Mutations in a minibinder against ribonuclease VapC

Target, ribonuclease VapC from Actinomycetes: MIVVGDTSGLVAAFNPADEEHSRARAVLQEAALTVLSPLVLLEIEHVTTRNINRDAAYAVNDWLLAQERGGRIAIAEVTAEVLRVARQVQRRYAALKLDLTDATNVALAERYETADILTLDRRDFRAVAPLTAHDAFRVLPDDF

Starting binder: KKLEDWNDEERREGFPELVIIFLELGFLADPDDKKFNKLEKKAGKIILEFAKNVLTPDFAKYYRKLAKTLEKMAKGVQ

Predicted structure:
Amino acid sequence: MIVVGDTSGLVAAFNPADEEHSRARAVLQEAALTVLSPLVLLEIEHVTTRNINRDAAYAVNDWLLAQERGGRIAIAEVTAEVLRVARQVQRRYAALKLDLTDATNVALAERYETADILTLDRRDFRAVAPLTAHDAFRVLPDDF
Amino acid sequence: KKLEDWNDEERREGFPELVIIFLELGFLADPDDKKFNKLEKKAGKIILEFAKNVLTPDFAKYYRKLAKTLEKMAKGVQ
């Protein structure tokens, strides 16, 4: 399966203290490809710096880039075209107040033809319809 | 060279090296391996304390503690 990785899901997959750690890690291991945006990469760095320190955040960056070289992670290109789709999502679901990172993940799910999202933020991804022909997002690890 | 003799630059490089090994072992492990998961939780707690002590006199203590835990985790992945 191809999975779009959101910040909360990926951080849980890396953090054994998280209640969802084992299930989030299982999603990451089961995925043939995990897609993350540069926006998610920046958010993971911010969270890791705050929770541990800057050197740990750099180690996570280096590890993610090593997985990209190995082909298990894709760091997606986020062009103006992708961002225009993300803005359309934000406008359509204005009441949810989706940030640009969440809306970009919806746009990337369309680009990679997947409805699978690794996230702990299930409220928002339950409320948003995929831009593909899928009826709903599969919100992982909950929907495993 | 003894860990106690490492300068600040060497210490700052040593800490993230162990974090990378931690991430790699977690990615390789069977998610249902209970023994591994206990060691992984232990390693995570050590990382949090080690991060506070990279440049303190306790550096070598935390480095050895984390390295030993990672070594045990690596045996569970082989």

All structures and binding outcomes described here were computed predictions, not measurements.

Mutant 1. Leu23→Ile/Ala51→Gly changed a leucine in binder helix 1 that lay against target Phe14, Val60 and Trp63, and an alanine in helix 2 that touched target Ile52. With both installed, the binder was predicted to be about equivalent, and the starting design was retained. Ile23 lost target Val60, while the Gly51 backbone hydrogen-bonded to target Asn53, so small losses and gains may have balanced.

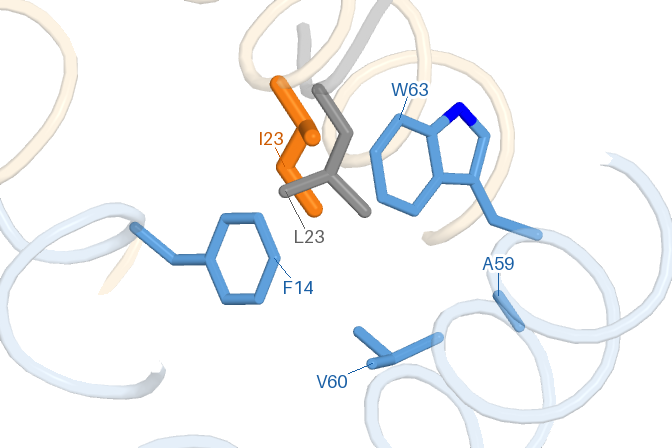
Leu23→Ile, with the old side chain in gray, the new one in orange, and target Phe14, Ala59, Val60 and Trp63 in blue. Throughout, dashed lines are the polar contacts of just the one model drawn; the text follows the consensus of the predictions, so the two can differ.

Mutant 2. Glu24→Asp/Ala67→Ser shortened a helix 1 side chain that hydrogen-bonded to target Trp63, and replaced a helix 3 residue with no lasting target contact. What followed was a predicted enhancement of binding, and this became the best design so far. Asp24 kept the hydrogen bond, Ser67 stayed off the target, and binder Ala51 gained packing against target Asn53. Neither mutation could be credited separately.

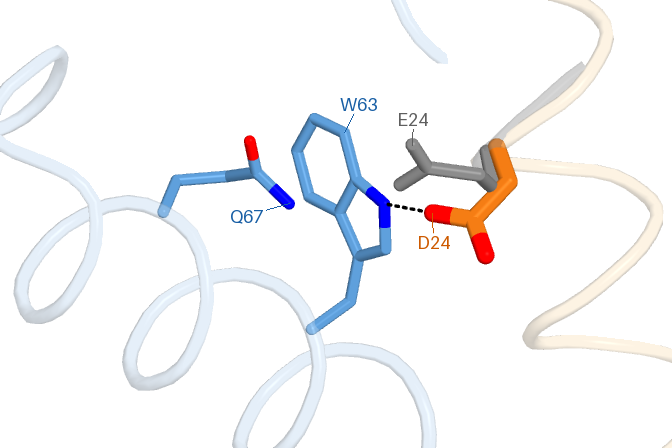
Glu24→Asp beside target Trp63 and Gln67.

Mutant 3. Ala51→Ile enlarged the helix 2 residue that rested on target Ile52 and Asn53 and made a backbone hydrogen bond to the latter. Modelled engagement faded sharply relative to the best design so far, and the mutation was dropped. The binder could no longer be placed reliably, suggesting too little room there for a bulky, branched side chain.

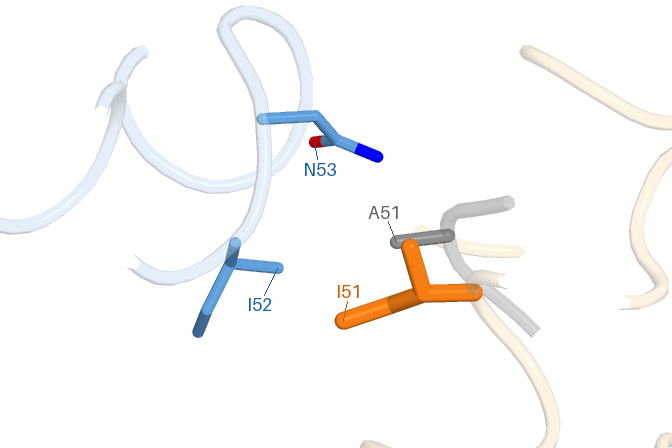
Ala51→Ile with target Ile52 and Asn53.

Mutant 4. Gly26→Gln/Glu40→Thr replaced a helix 1 glycine whose backbone hydrogen-bonded to target Arg25, and a helix 2 glutamate that touched target Pro16, hydrogen-bonded to His21 and formed a salt bridge with Arg25. The pair was a predicted loss for binding and was not kept. Gln26 added hydrogen bonds to target His21 and the Phe14 backbone, but Thr40 reached only Pro16, and binder Phe27 lost packing against target Gln29 and Arg72. These losses may have outweighed the new bonds.

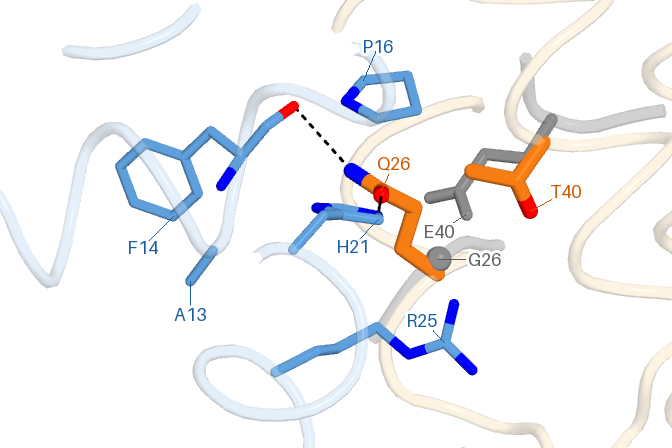
Gly26→Gln/Glu40→Thr among target Ala13, Phe14, Pro16, His21 and Arg25.

Mutant 5. Asp24→Thr removed the charge from the helix 1 partner of target Trp63. Introduced into the best design so far, it was a roughly neutral change for computed binding, and Asp24 stayed. Threonine also hydrogen-bonded to Trp63, which suggested that a side-chain oxygen sufficed without a negative charge.

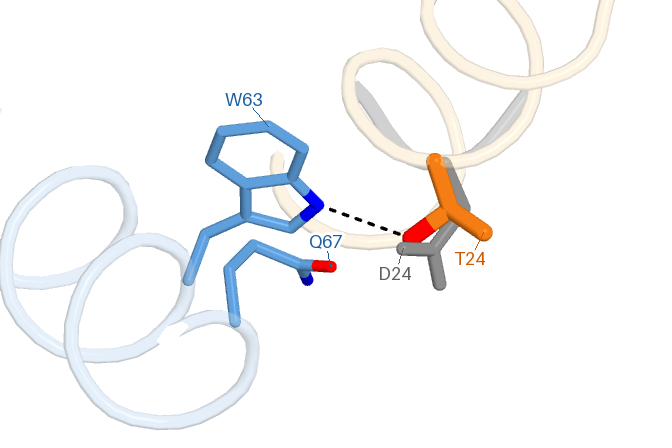
Asp24→Thr beside target Trp63 and Gln67.

Mutant 6. Asp30→Arg reversed the charge of a binder loop residue that only grazed target Arg25. Predicted binding afterwards was essentially unchanged, and the mutation was not adopted. Arg30 made equally marginal contact, probably too little for its charge to matter.

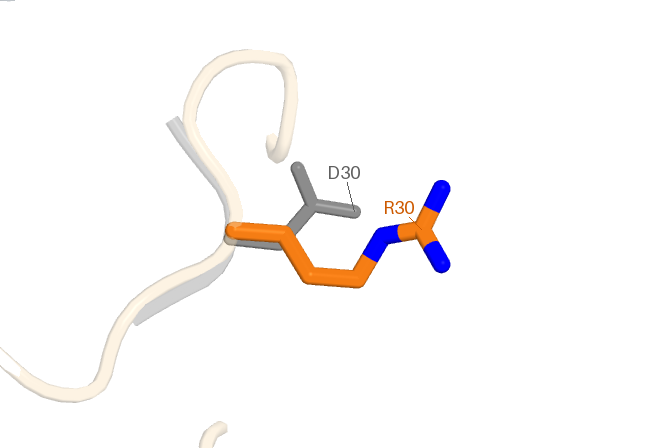
Asp30→Arg, with no target residue near enough to draw.

Mutant 7. Leu23→Ile/Phe27→Trp changed two helix 1 residues: the leucine against target Phe14, Val60 and Trp63, and a phenylalanine set among target Leu28, Gln29, Trp63 and Arg72. With these installed, the binder was predicted to be far inferior and was discarded. Packing was lost between Ile23 and target Val60, Trp27 and target Gln29, and binder Ala51 and target Asn53. Since mutant 1 had tolerated Ile23, the larger ring was the likelier cause, though it was not tested alone.

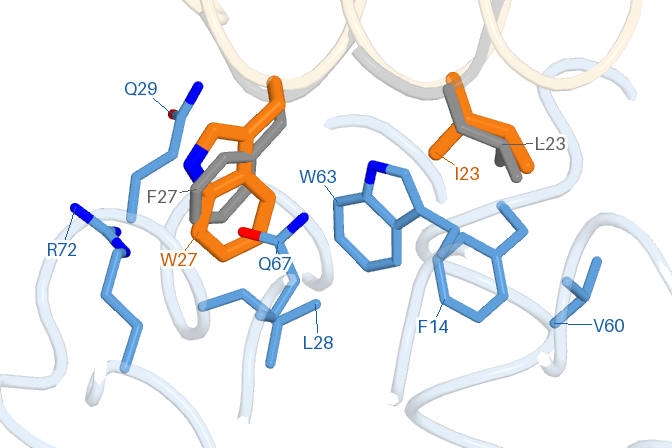
Leu23→Ile/Phe27→Trp among target Phe14, Leu28, Gln29, Val60, Trp63 and Arg72.

Mutant 8. Phe27→Tyr added a hydroxyl to the ring lying among target Leu28, Gln29, Trp63 and Arg72. Little net effect on modelled binding followed, and Phe27 was retained. Tyr27 hydrogen-bonded to Arg72 instead of packing against it, kept the other contacts and reached target Gln67. The site appeared to accept either six-membered ring.

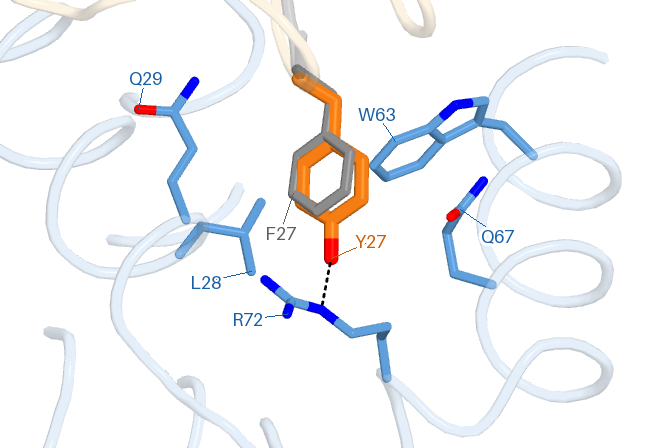
Phe27→Tyr among target Leu28, Gln29, Trp63, Gln67 and Arg72.

Mutant 9. Phe36→Leu/Glu40→Arg, both in helix 2, replaced a ring that brushed target Arg25 and the glutamate paired with that arginine. Predicted engagement fell steeply, and neither mutation was kept. Leu36 had no stable contact, and binder Asn37 lost its hydrogen bond to Arg25. Arg40 hydrogen-bonded to target His21 and Ser22 but put a positive charge beside Arg25, probably turning attraction into repulsion.

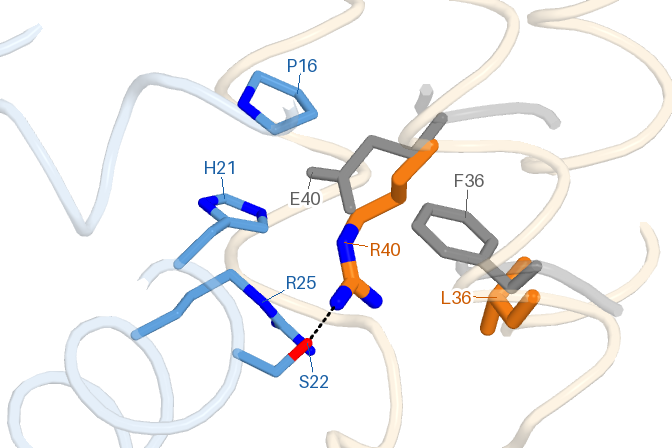
Phe36→Leu/Glu40→Arg with target Pro16, His21, Ser22 and Arg25.

Mutant 10. Val19→Thr/Glu40→Arg put a polar group at the helix 1 contact with target Ala59, and reversed the charge facing target Pro16, His21 and Arg25. The combination was a large loss for computed binding and was rejected. No dependable complex emerged. Repulsion from Arg25 was again plausible, but the threonine's share remained unknown.

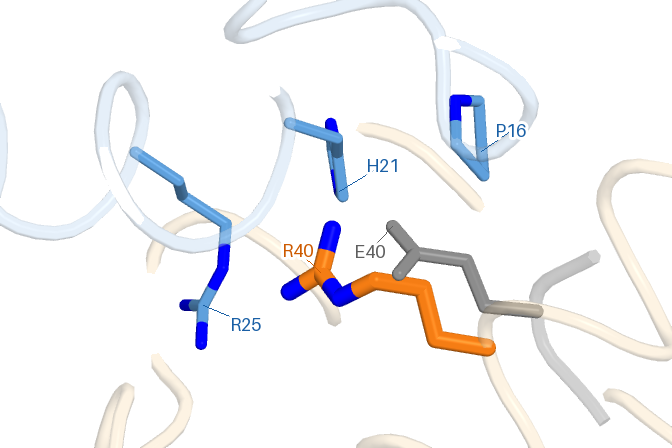
Glu40→Arg with target Pro16, His21 and Arg25.

Mutant 11. Glu40→Lys changed only the binder's partner for target His21 and Arg25. Introduced alone, it was a severe setback for predicted binding, so Glu40 stayed. The binder's position became uncertain, consistent with a positive side chain being poorly suited to a site beside an arginine.

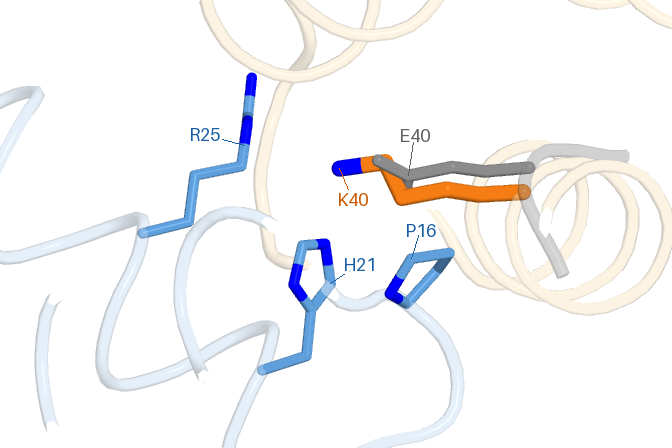
Glu40→Lys with target Pro16, His21 and Arg25.

Mutant 12. Gly26→Asp added an acidic side chain in helix 1, where the glycine backbone had hydrogen-bonded to target Arg25. Modelled binding afterwards was reduced, and the glycine was kept. Asp26 preserved that bond, added packing and a salt bridge with Arg25, and hydrogen-bonded to target His21. These contacts did not explain the decline, although competition with binder Glu40 for the same partners was a possibility.

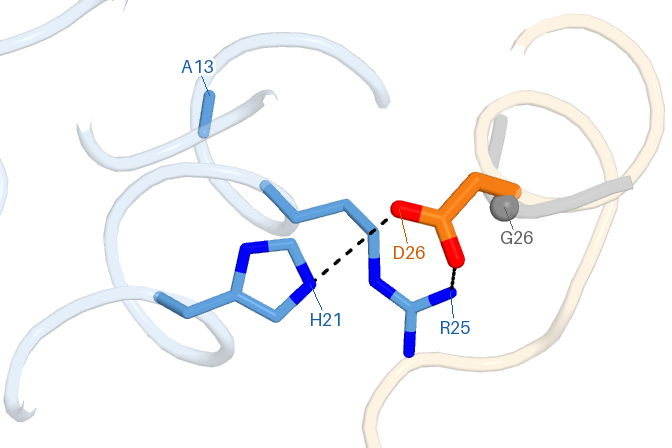
Gly26→Asp beside target Ala13, His21 and Arg25.

Mutant 13. Glu40→Ile put a hydrophobic residue in place of the acid contacting target Pro16, His21 and Arg25. With it installed, the binder was expected to be much inferior and was set aside. Ile40 touched only Pro16, and binder Ala51 lost packing against target Asn53. Removing the polar interactions thus seemed costly even without charge repulsion.

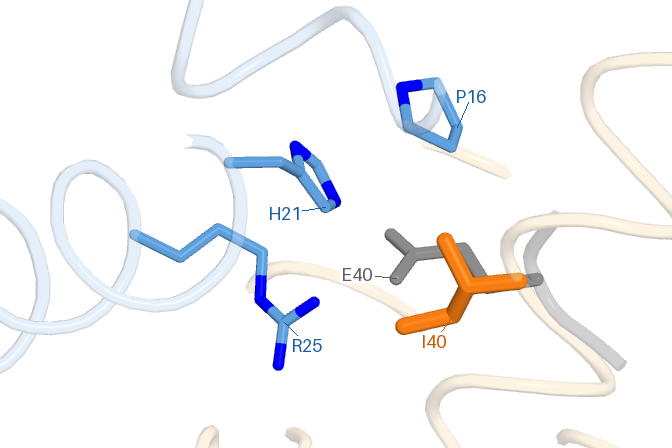
Glu40→Ile with target Pro16, His21 and Arg25.

Mutant 14. Glu40→Val/Ala51→Gln altered two helix 2 contact points, one with target Pro16, His21 and Arg25, the other with target Ile52 and Asn53. Strong impairment of predicted binding followed, and both mutations were dropped. There was no reliable bound arrangement to inspect. Valine could not form the salt bridge and glutamine may have been too large, but their effects were not separated.

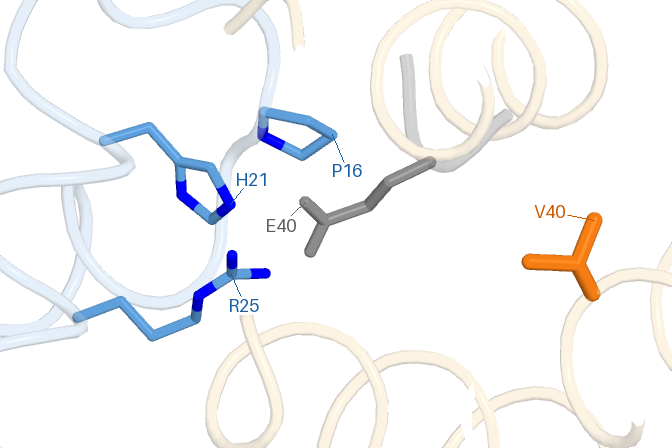
Glu40→Val, overlaid on the earlier design's pose, with target Pro16, His21 and Arg25.

Mutant 15. Phe15→Gln/Leu48→Ser replaced a helix 1 ring covering target Asn53, Asp55 and Ala56, and a helix 2 leucine that skimmed target Asn51 and Ile52. Computed engagement weakened greatly, and the best design so far stood. Gln15 made only a hydrogen bond to Asn53, and Ser48 had no persistent target contact. Lost nonpolar packing, at the interface or within the binder, was the likely reason.

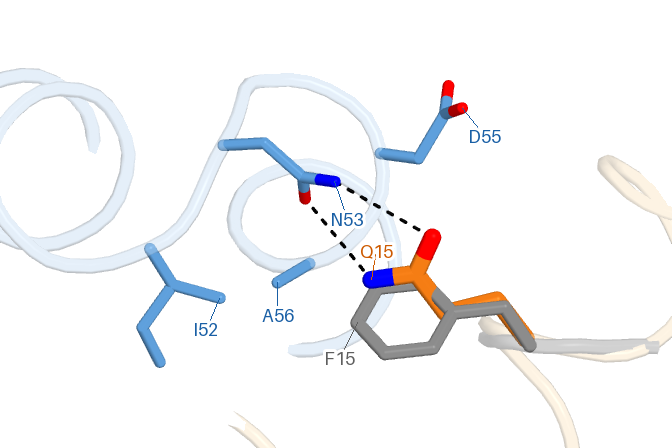
Phe15→Gln with target Ile52, Asn53, Asp55 and Ala56.

Mutant 16. Val19→Trp/Ile20→Met changed two helix 1 neighbours that both rested on target Ala59. The pair was a heavy loss for predicted binding and was not carried forward. Trp19 reached target Phe14, Thr48, Ile52, Ala56 and Val60, and Met20 touched target Ala59, Val60 and Trp63. However, binder Phe15, Leu23 and Phe27 lost packing against target Asn53, Val60 and Gln29, respectively, so the added bulk may have disturbed how the helix sat.

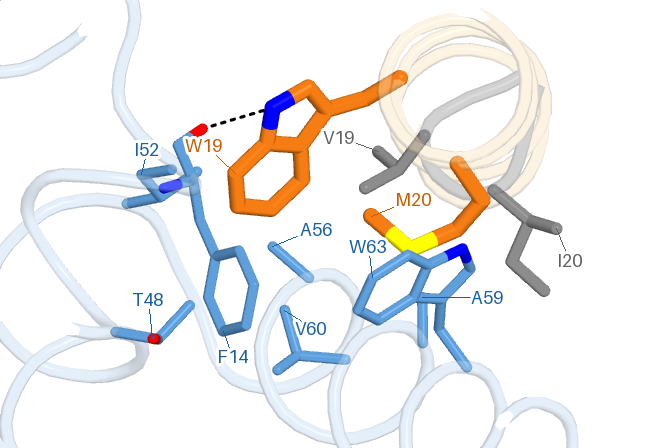
Val19→Trp/Ile20→Met among target Phe14, Thr48, Ile52, Ala56, Ala59, Val60 and Trp63.

Mutant 17. Pro16→Arg replaced a helix 1 proline in faint contact with target Asp55 and Ala59. Introduced into the best design so far, it was a predicted improvement for binding and was kept. Arg16 lay against both residues and formed a salt bridge with Asp55, which binder Arg12 now also touched. The charge pairing probably helped, and removing a proline may also have steadied the helix.

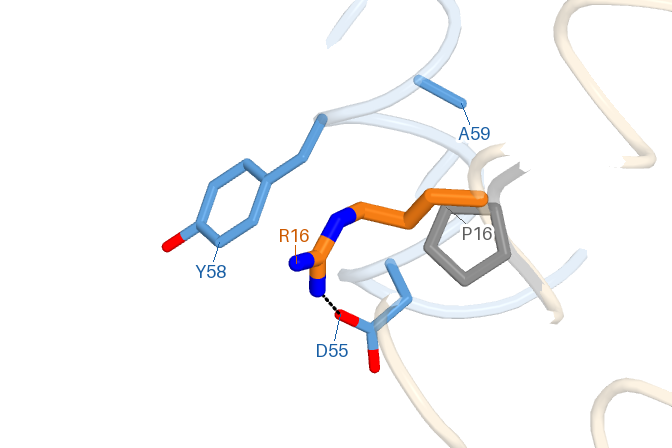
Pro16→Arg beside target Asp55, Tyr58 and Ala59.

The best design overall carried Pro16→Arg/Glu24→Asp/Ala67→Ser. It was predicted to bind far better than the starting binder, with a confidently modelled interface.

Final binder: KKLEDWNDEERREGFRELVIIFLDLGFLADPDDKKFNKLEKKAGKIILEFAKNVLTPDFAKYYRKLSKTLEKMAKGVQ

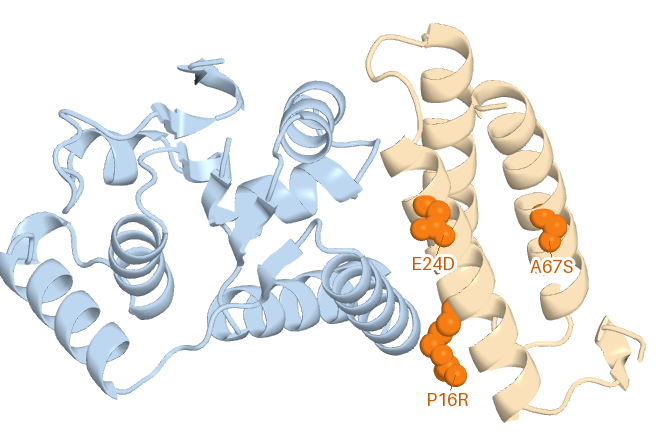
The final complex, with the target in pale blue, the binder in pale orange and the side chains changed from the start as orange spheres.

The predictions favored a nonpolar face on binder helix 1, with Phe15 over target Asn53, Asp55 and Ala56, Val19 and Ile20 on target Ala59, and Leu23 against target Phe14, Val60 and Trp63. Binder position 27 suited phenylalanine or tyrosine beside target Leu28 and Trp63. Around this face, they favored arginine at binder position 16 to pair with target Asp55, a short hydrogen-bonding residue at 24 for target Trp63, and especially glutamate at 40 for target His21 and Arg25. Small residues fitted elsewhere, with glycine at 26 and alanine, or possibly glycine, at 51.

The predictions disfavored every mutant that replaced binder Glu40, as well as aspartate at 26 and isoleucine at 51. On the weaker evidence of paired mutations, they also argued against tryptophan at 19 or 27 and against making Phe15 and Leu48 polar. Extra contacts alone did not ensure better predicted binding; the favored design added a complementary charge while preserving the main packing and the existing salt bridge.